Biochemist: The target is a FeoA family protein from Succinimonas: MLFSELKSGQVAEIKAIKAGELHARRLYEMGFLPHTRISLEHVATLGSPVIAGIRGFCIVLGKKDADSIEVEVISE

The starting antibody Fv, with its heavy (HC) and light (LC) chains each numbered sequentially, is: VH: QVQLVQSGAEVKKPGSSVKVSCKASGGNIINDEIIWVRQAPGQGLEWMGRILLSYGVTNYAQKFQGRVTITADKSTTTAYMELSSLRSEDTAVYYCARYVLIGSYPLILDWGQGTLVTVSS VL: DIQMTQSPSTLSASVGDRVTITCRASQSIDDYLAWYQQKPGKAPKLLIYKASTLQSGVPSRFSGSGSGTEFTLTISSLQPDDFATYYCQQAEEAPLTFGQGTKLEIK

Computed backbone of the complex, before any changes:
């Protein structure tokens, strides 16, 4: 499933980045790596941006980025 | 370069609350986190929680859930940590710190000077 | 939660010595490990992040190594200014956790 499909408070594991080469490279450089835990911390009023929790840090993601991160839910 | 300045030392009675302030200056930190870490006398460092200043998103260590509240005032770039139902074991130096992302790596870069909170009967 | 265990708890050494402090994580943290120095009455100061990357302004006698679950901080030639307590800290996941500390005493 995609990170954009998580519900607030869910924790997942990153499986892959589903984006073109340049966009995927940028996400990898930001630390969105396979096997890394990621959580949905907040959804802004209009549904975008979203706040991802990764490595104990919050990152603001736009819809395009959130739709590019393939995840597997670990816990609720 | 960012500087974090905390409010002064406090002496509190058991059962009361304390609110420590942490004012950030010297940089654009709106996308950074302020974390709170405490250190009891002669002891190690213990993470209490965090706030993302831009959106007010908070998370707390389970040990402090229900007793700690972290807030911020974006207009003054000031974070606050309030700890309620104080006990003698809450006697510690309370630090705020700036938690930042450098490249892909999060780290605790800037620390406040610390605020001693003494809880005595 | 990821537990961080340091050894030794106290280390005595002389100026000029090479000292090694170790840190073990209860599960893999890849290279998301930082080292801090703390002197009495002061806030901690970042020395190393990403297990081995030296923070700006930190003397080159400090080095870090390791990945996964075992990490080492090394001071190649101990100086009087290095008398302090050292902490490791994992940055793989919240809650952030610290080792219990290693007090380095200079003989």
């Amino acid at each position: 499933m995609l990170f954009s499909e998580l519900k607030s408070g869910q924790v997942a594991e990153i499986k892959a980045i589903k984006a073109g080469e340049l966009h995927a490279r940028r996400l990898y450089e930001m630390g969105f790596l396979p096997h890394t835990r990621i959580s949905l911390e907040h959804v802004a009023t209009l549904g975008s941006p979203v706040i991802a929790g990764i490595r104990g840090f919050c990152i603001v993601l736009g819809k395009k980025d959130a739709d590019s991160i393939e995840v597997e839910v670990i816990s609720e | 370069q960012v500087q974090l300045v905390q409010s002064g030392a406090e002496v509190k009675k058991p059962g009361s609350s304390v609110k420590v302030s942490c004012k950030a200056s010297g940089g654009n930190i709106i996308n950074d986190e302020i974390i709170w870490v405490r250190q009891a006398p002669g002891q190690g460092l213990e993470w209490m929680g965090r706030i993302l200043l831009s959106y007010g998103v908070t998370n707390y260590a389970q040990k402090f859930q229900g007793r700690v509240t972290i807030t911020a005032d974006k207009s003054t770039t000031t974070a606050y940590m309030e700890l309620s139902s104080l006990r003698s074991e809450d006697t510690a130096v309370y630090y705020c710190a700036r938690y930042v992302l450098i490249g892909s790596y999060p780290l605790i870069l800037d620390w406040g000077q610390g605020t001693l909170v003494t809880v005595s009967s | 939660d990821i537990q961080m265990t340091q050894s030794p708890s106290t280390l005595s050494a002389s100026v000029g010595d090479r000292v090694t402090i170790t840190c073990r994580a209860s599960q893999s943290i890849d290279d998301y490990l930082a080292w801090y120095q703390q002197k009495p009455g002061k806030a901690p100061k970042l020395l190393i992040y990403k297990a081995s990357t030296l923070q700006s302004g930190v003397p080159s006698r400090f080095s870090g190594s390791g990945s996964g679950t075992e990490f080492t901080l090394t001071i190649s030639s101990l100086q009087p200014d290095d008398f302090a307590t050292y902490y490791c800290q994992q940055a793989e996941e919240a809650p952030l956790t610290f080792g219990q500390g290693t007090k380095l005493e200079i003989k």

Structural biologist: All the structures and effects on binding discussed here are computed predictions, not laboratory measurements.

Biochemist: What happens with HC Arg50Gly, LC Tyr32Phe and LC Glu93Phe together?

Structural biologist: HC Arg50 forms a salt bridge with target Glu41 and a hydrogen bond to the target's Gly56 backbone. LC Tyr32 lies against target Arg55 and hydrogen-bonds to it, while LC Glu93 pairs with target Arg37. The candidate scores below the starting design. It has no reliable pose, so new contacts are unknown. Removing so much polar chemistry at once may be costly, but no single replacement can be blamed.

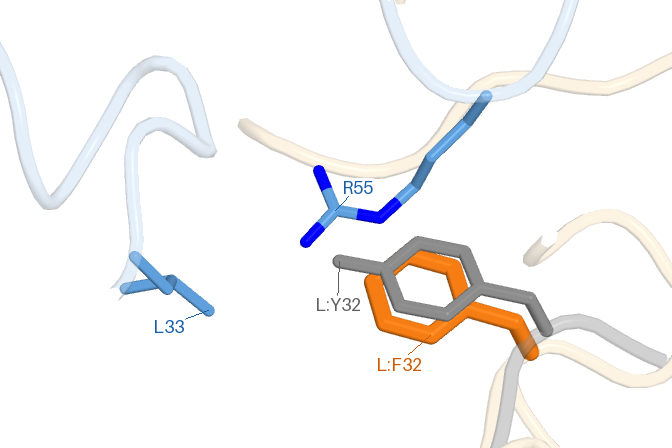
LC Tyr32Phe, with the old side chain in gray, the new one in orange, and target Leu33 and Arg55 in blue. The close-ups each come from a single predicted structure, whose polar contacts are dashed; the description keeps to bonds found in a majority of the models.

Biochemist: What about HC Val57Tyr, HC Leu101Ile and LC Glu93Tyr?

Structural biologist: HC Val57 rests on target His42, HC Leu101 rests on target Phe57, and LC Glu93 has its salt bridge to target Arg37. This set is predicted to impair binding, so the starting design stays. The complex is too uncertain to show why, though tyrosine cannot supply the charge that complements target Arg37.

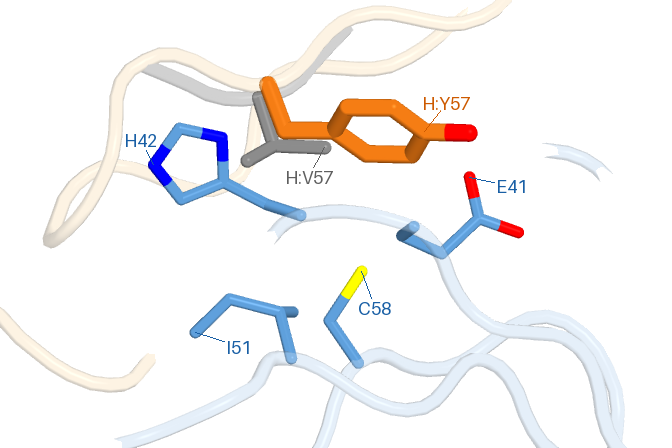
HC Val57Tyr laid onto the earlier design's pose, near target Glu41, His42 and Ile51.

Biochemist: And HC Tyr99Pro with HC Ser104Tyr, both in CDR-H3?

Structural biologist: HC Tyr99 hydrogen-bonds to the backbone of target Arg55 and covers target Gly56 and Phe57. HC Ser104 touches target Met30. The pair is computed to be unfavorable and is dropped. No trustworthy pose emerges, but proline lacks tyrosine's ring and hydroxyl and might also reshape the loop.

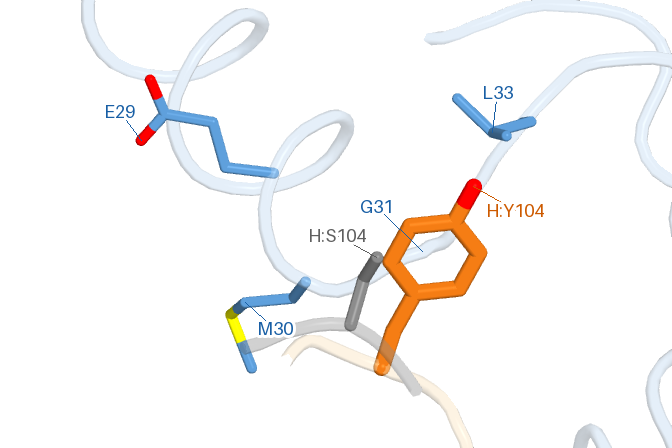
HC Ser104Tyr beside target Glu29, Met30 and Gly31.

Biochemist: How does HC Arg50Val fare alone?

Structural biologist: This removes the CDR-H2 arginine that bonds to target Glu41 and Gly56. It is expected to enhance affinity, and the candidate becomes the best design so far. Valine only grazes target Gly56 and Cys58. Elsewhere, LC Glu93 settles against target Arg37, and HC Ser104 eases away from target Met30. Those contacts don't readily explain the gain. Perhaps accommodating a long, charged side chain here costs more than its salt bridge repays.

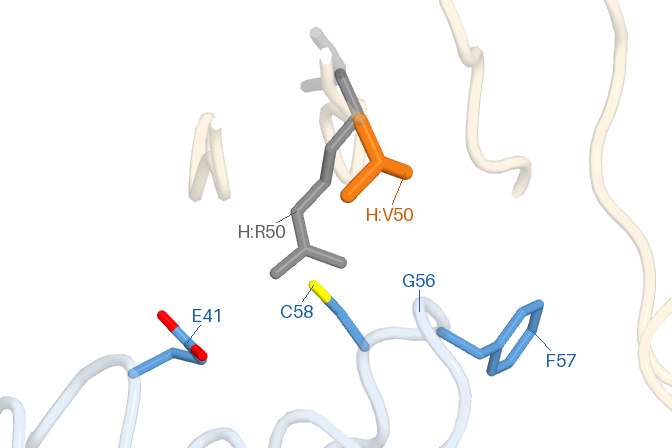
HC Arg50Val with target Glu41, Gly56 and Cys58.

Biochemist: Building on that, what do HC Leu52Arg, HC Val57Leu and LC Leu96Tyr do?

Structural biologist: HC Leu52 sits against target Ile51 and Cys58, and HC Val57 against target His42 and Ile51. LC Leu96 just brushes target Arg55 and Gly56. The candidate scores far below the best design so far, with no dependable placement on the target. Putting arginine's charge on a nonpolar strand surface is a plausible cause, although the other replacements could also crowd the interface.

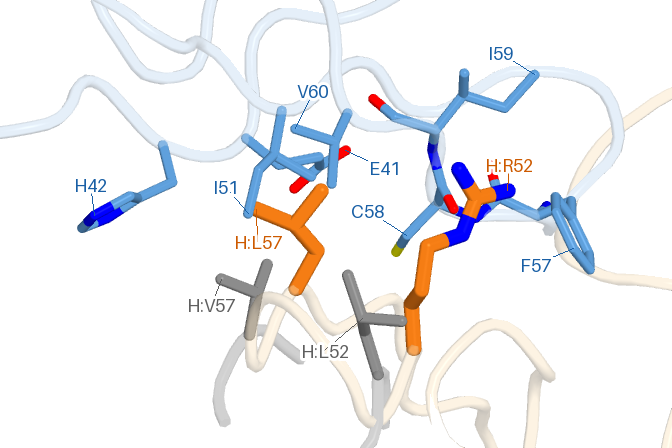
HC Leu52Arg and HC Val57Leu overlaid on the earlier design's pose, with target His42, Ile51 and Cys58.

Biochemist: What of HC Glu33Asn, HC Ser104Ala and LC Tyr32Phe?

Structural biologist: HC Glu33, in CDR-H1, contacts target Phe57 and Cys58 and hydrogen-bonds to the latter's backbone. HC Ser104 now only skims target Glu29, Met30, Gly31 and Arg55. LC Tyr32 still lies against target Arg55 and bonds to it. This combination is far superior by the score, and all three replacements carry forward.

HC Asn33 keeps the glutamate's contacts, HC Ala104 makes a backbone-to-backbone hydrogen bond with target Glu29, and LC Phe32 stays against target Arg55 without the hydrogen bond. HC Tyr55 also gains contact with target Pro49, while LC Glu93 loses its close packing with target Arg37. A neutral amide may satisfy the target backbone without the cost of burying a charge, but the credit belongs to the set.

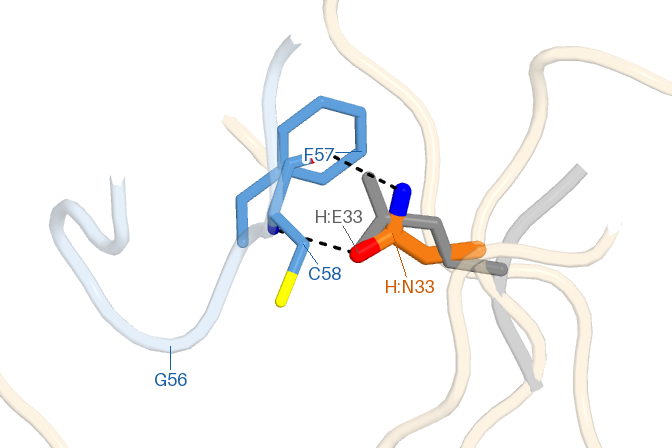
HC Glu33Asn next to target Gly56, Phe57 and Cys58.

Biochemist: Suppose the replacements are HC Val50Arg, LC Phe32Tyr and LC Ala94Gly.

Structural biologist: HC Val50 lightly touches target Gly56 and Cys58, LC Phe32 leans on target Arg55, and LC Ala94 scarcely reaches target Arg55 and Gly56. The change is expected to reduce affinity and is not kept. Yet arginine regains its bonds to target Glu41 and Gly56, tyrosine regains its bond to target Arg55, and glycine remains marginal. Extra polar bonds evidently need not help, possibly because their partners must give up water to form them.

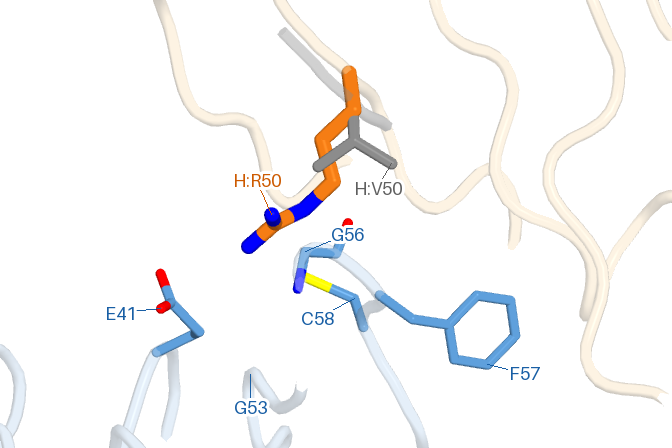
HC Val50Arg among target Glu41, Gly56 and Cys58.

Biochemist: What does HC Val100Ile do?

Structural biologist: That CDR-H3 valine has only a glancing contact with target Phe57. The candidate scores about level with the best design so far, so valine stays. Isoleucine is just as peripheral, and HC Pro106 loses its packing against target Phe57. The added carbon probably finds little target surface to cover.

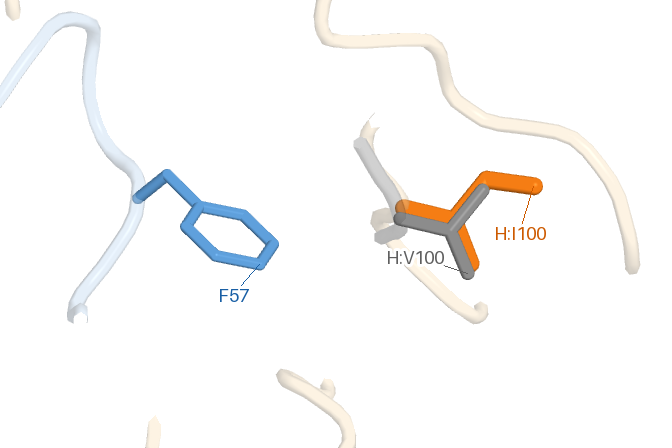
HC Val100Ile near target Phe57.

Biochemist: And HC Leu101Lys with HC Pro106Leu, in the same loop?

Structural biologist: Both old residues lie against target Phe57, and the proline also meets target Arg55. The pair is predicted to improve binding and joins the best design so far. HC Lys101 keeps target Phe57, extends to target Met30 and Ile59, and hydrogen-bonds to that methionine's backbone. HC Leu106 has the same partners as the proline. Lysine may fit because its hydrocarbon stem covers nonpolar residues while its amine reaches a backbone carbonyl, though the leucine could contribute too.

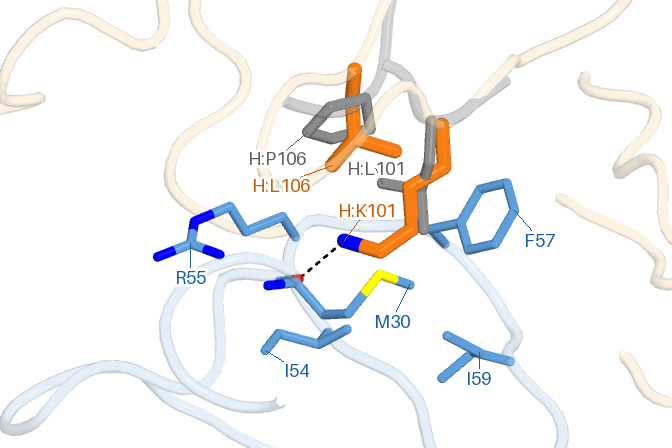
HC Leu101Lys and HC Pro106Leu with target Met30, Arg55, Phe57 and Ile59.

Biochemist: How about HC Val57Leu by itself?

Structural biologist: This CDR-H2 valine now nestles against target Glu41, His42 and Ile51. Leucine is inferior by the score, so valine remains. The new side chain keeps target His42 and Ile51 but not Glu41. HC Asn59 also loses packing with target Glu41, and HC Tyr55 trades target Val60 for His42. The larger residue seems to push its neighbors out of position.

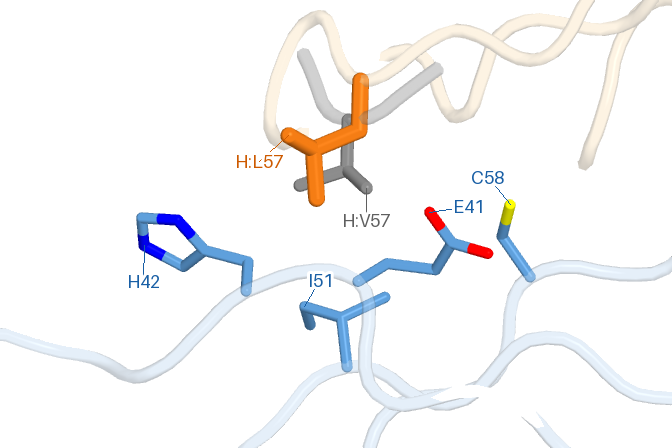
HC Val57Leu beside target Glu41, His42 and Ile51.

Biochemist: What follows from HC Lys101Gly, HC Ala104Tyr and HC Leu106Met?

Structural biologist: The lysine spans target Met30, Phe57 and Ile59, the alanine bonds to the target's Glu29 backbone, and the leucine covers target Arg55 and Phe57. The candidate is computed to be strongly unfavorable and is set aside. Glycine hardly reaches target Phe57 and loses the bond to target Met30. Tyrosine keeps the backbone bond and adds contact with target Met30 and Gly31, while methionine retains the leucine's partners. That makes the missing lysine side chain the likeliest cause, though it isn't isolated.

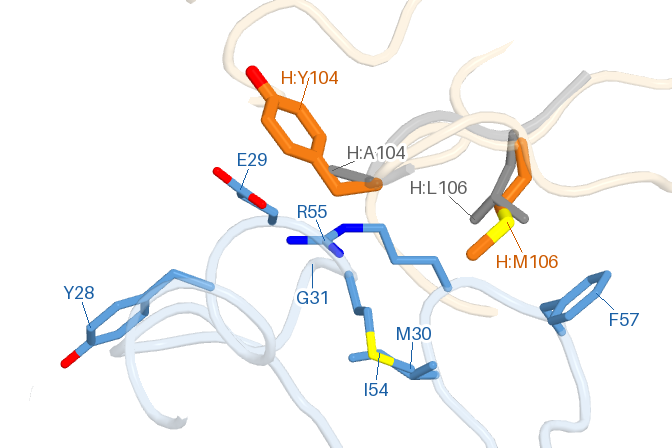
HC Ala104Tyr and HC Leu106Met with target Glu29, Met30, Gly31, Arg55 and Phe57.

Biochemist: Where do HC Asn33Tyr, HC Val50Ala and HC Tyr55Asn lead?

Structural biologist: HC Asn33 touches target Phe57 and bonds to the target's Cys58 backbone, HC Val50 grazes target Gly56 and Cys58, and HC Tyr55 covers target Ile51 and Val60. The candidate falls far below the best design so far in score. Its pose is unresolved, so I can only suggest that a ring crowds the target backbone at HC position 33, or that asparagine at HC position 55 leaves a nonpolar patch uncovered.

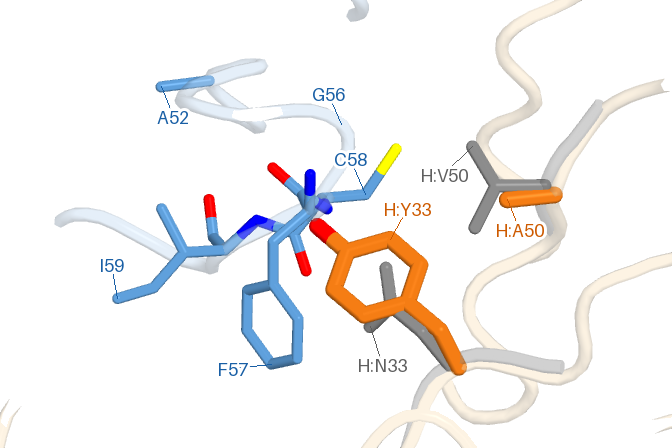
HC Asn33Tyr and HC Val50Ala placed on the earlier design's pose, near target Gly56, Phe57 and Cys58.

Biochemist: What about HC Val57Ala, HC Lys101Leu and LC Ala94Glu?

Structural biologist: The valine contacts target Glu41, His42 and Ile51, the lysine contacts target Met30, Phe57 and Ile59, and the alanine skims target Arg55 and Gly56. These replacements are expected to reduce affinity sharply, and none is retained. No reliable geometry is available. Lost packing, the missing amine or a new charge in CDR-L3 could each contribute.

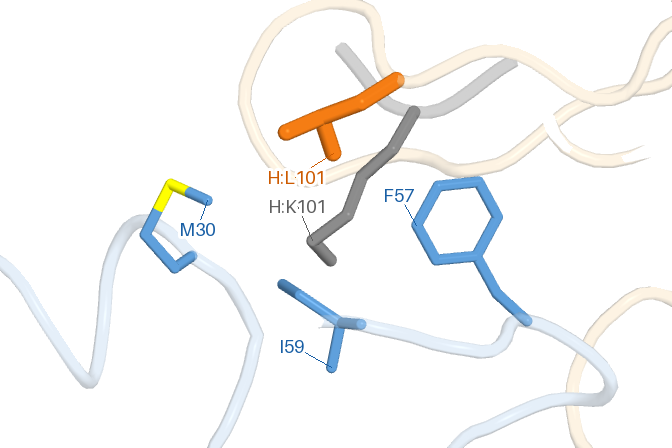
HC Lys101Leu superimposed on the earlier design's pose, with target Met30, Phe57 and Ile59.

Biochemist: And HC Lys101Tyr with LC Ala91Leu?

Structural biologist: The lysine bonds to the target's Met30 backbone while covering that nonpolar patch, and LC Ala91 has only faint contact with target Arg55. The candidate is far inferior by the score and is discarded. Tyrosine keeps its bond and contact with target Met30 but loses target Phe57 and Ile59. Leucine only brushes target Arg55 and Phe57. LC Leu96 gains contact with target Gly56, but HC Asn59 lets go of target Glu41, and HC Tyr99 loses its bond to target Arg55. Bulk from either replacement may shift the wider interface.

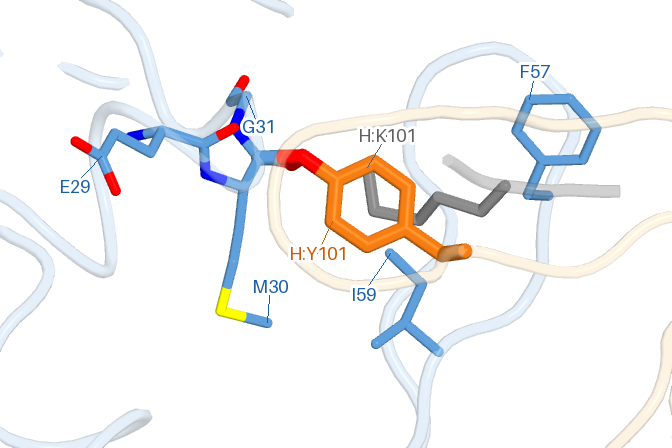
HC Lys101Tyr near target Met30, Phe57 and Ile59.

Biochemist: How do HC Asn33Ile, HC Tyr55Met and HC Ala104Tyr fare?

Structural biologist: The asparagine and alanine bond to the target backbone at Cys58 and Glu29, respectively, and the tyrosine rests on target Ile51 and Val60. The set is predicted to impair binding severely and is not adopted. The pose is too doubtful to read, but isoleucine's side chain cannot reproduce asparagine's hydrogen bond, which may be part of the reason.

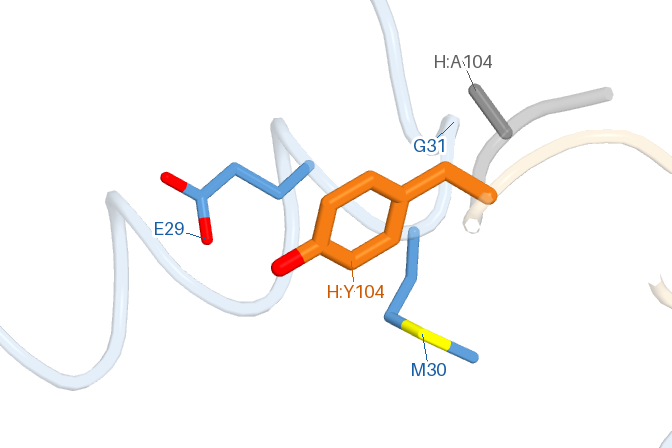
HC Ala104Tyr laid onto the earlier design's pose, beside target Glu29, Met30 and Gly31.

Biochemist: Which design is best overall?

Structural biologist: The one carrying HC Glu33Asn, HC Arg50Val, HC Leu101Lys, HC Ser104Ala, HC Pro106Leu and LC Tyr32Phe. It scores far above the start and has a confidently predicted interface. Its sequence is: VH: QVQLVQSGAEVKKPGSSVKVSCKASGGNIINDNIIWVRQAPGQGLEWMGVILLSYGVTNYAQKFQGRVTITADKSTTTAYMELSSLRSEDTAVYYCARYVKIGAYLLILDWGQGTLVTVSS VL: DIQMTQSPSTLSASVGDRVTITCRASQSIDDFLAWYQQKPGKAPKLLIYKASTLQSGVPSRFSGSGSGTEFTLTISSLQPDDFATYYCQQAEEAPLTFGQGTKLEIK

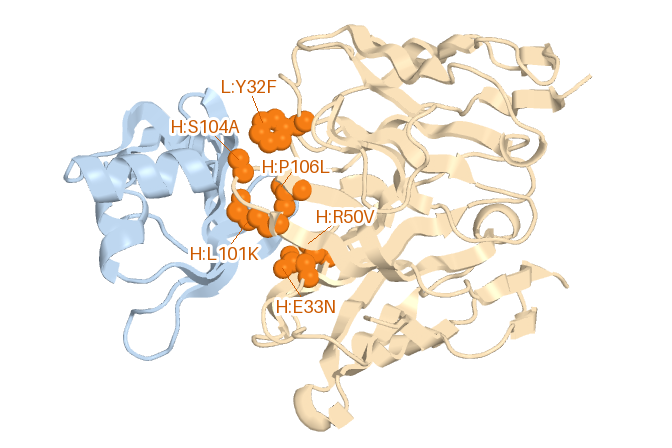
The whole final complex, with the target in pale blue, the binder in pale orange, and side chains that differ from the start as orange spheres.

Biochemist: So what does this target want from a binder?

Structural biologist: The predictions favor nonpolar cover around target Phe57, combined with hydrogen bonds to the target's backbone. That means a small neutral amide at HC position 33 for target Cys58, tyrosine at HC 99 for target Arg55, and lysine at HC 101 reaching target Met30, Phe57 and Ile59. HC Ala104 and HC Leu106 complete that surface.

On the target's strands, the favored design uses hydrophobic HC Leu52, aromatic HC Tyr55 and compact HC Val57 around target Ile51, with HC Asn59 bonding to target Glu41. LC Phe32 and acidic LC Glu92 meet target Arg55, and acidic LC Glu93 pairs with target Arg37.

Single replacements argue for valine over arginine at HC 50, despite the lost salt bridge, and for valine over leucine at HC 57. More tentatively, since these changes come in groups, the predictions disfavor bulky or nonpolar residues at HC 33, charge at HC 52, and giving up the ring at HC 55 or 99, the lysine at HC 101 or the acid at LC 93.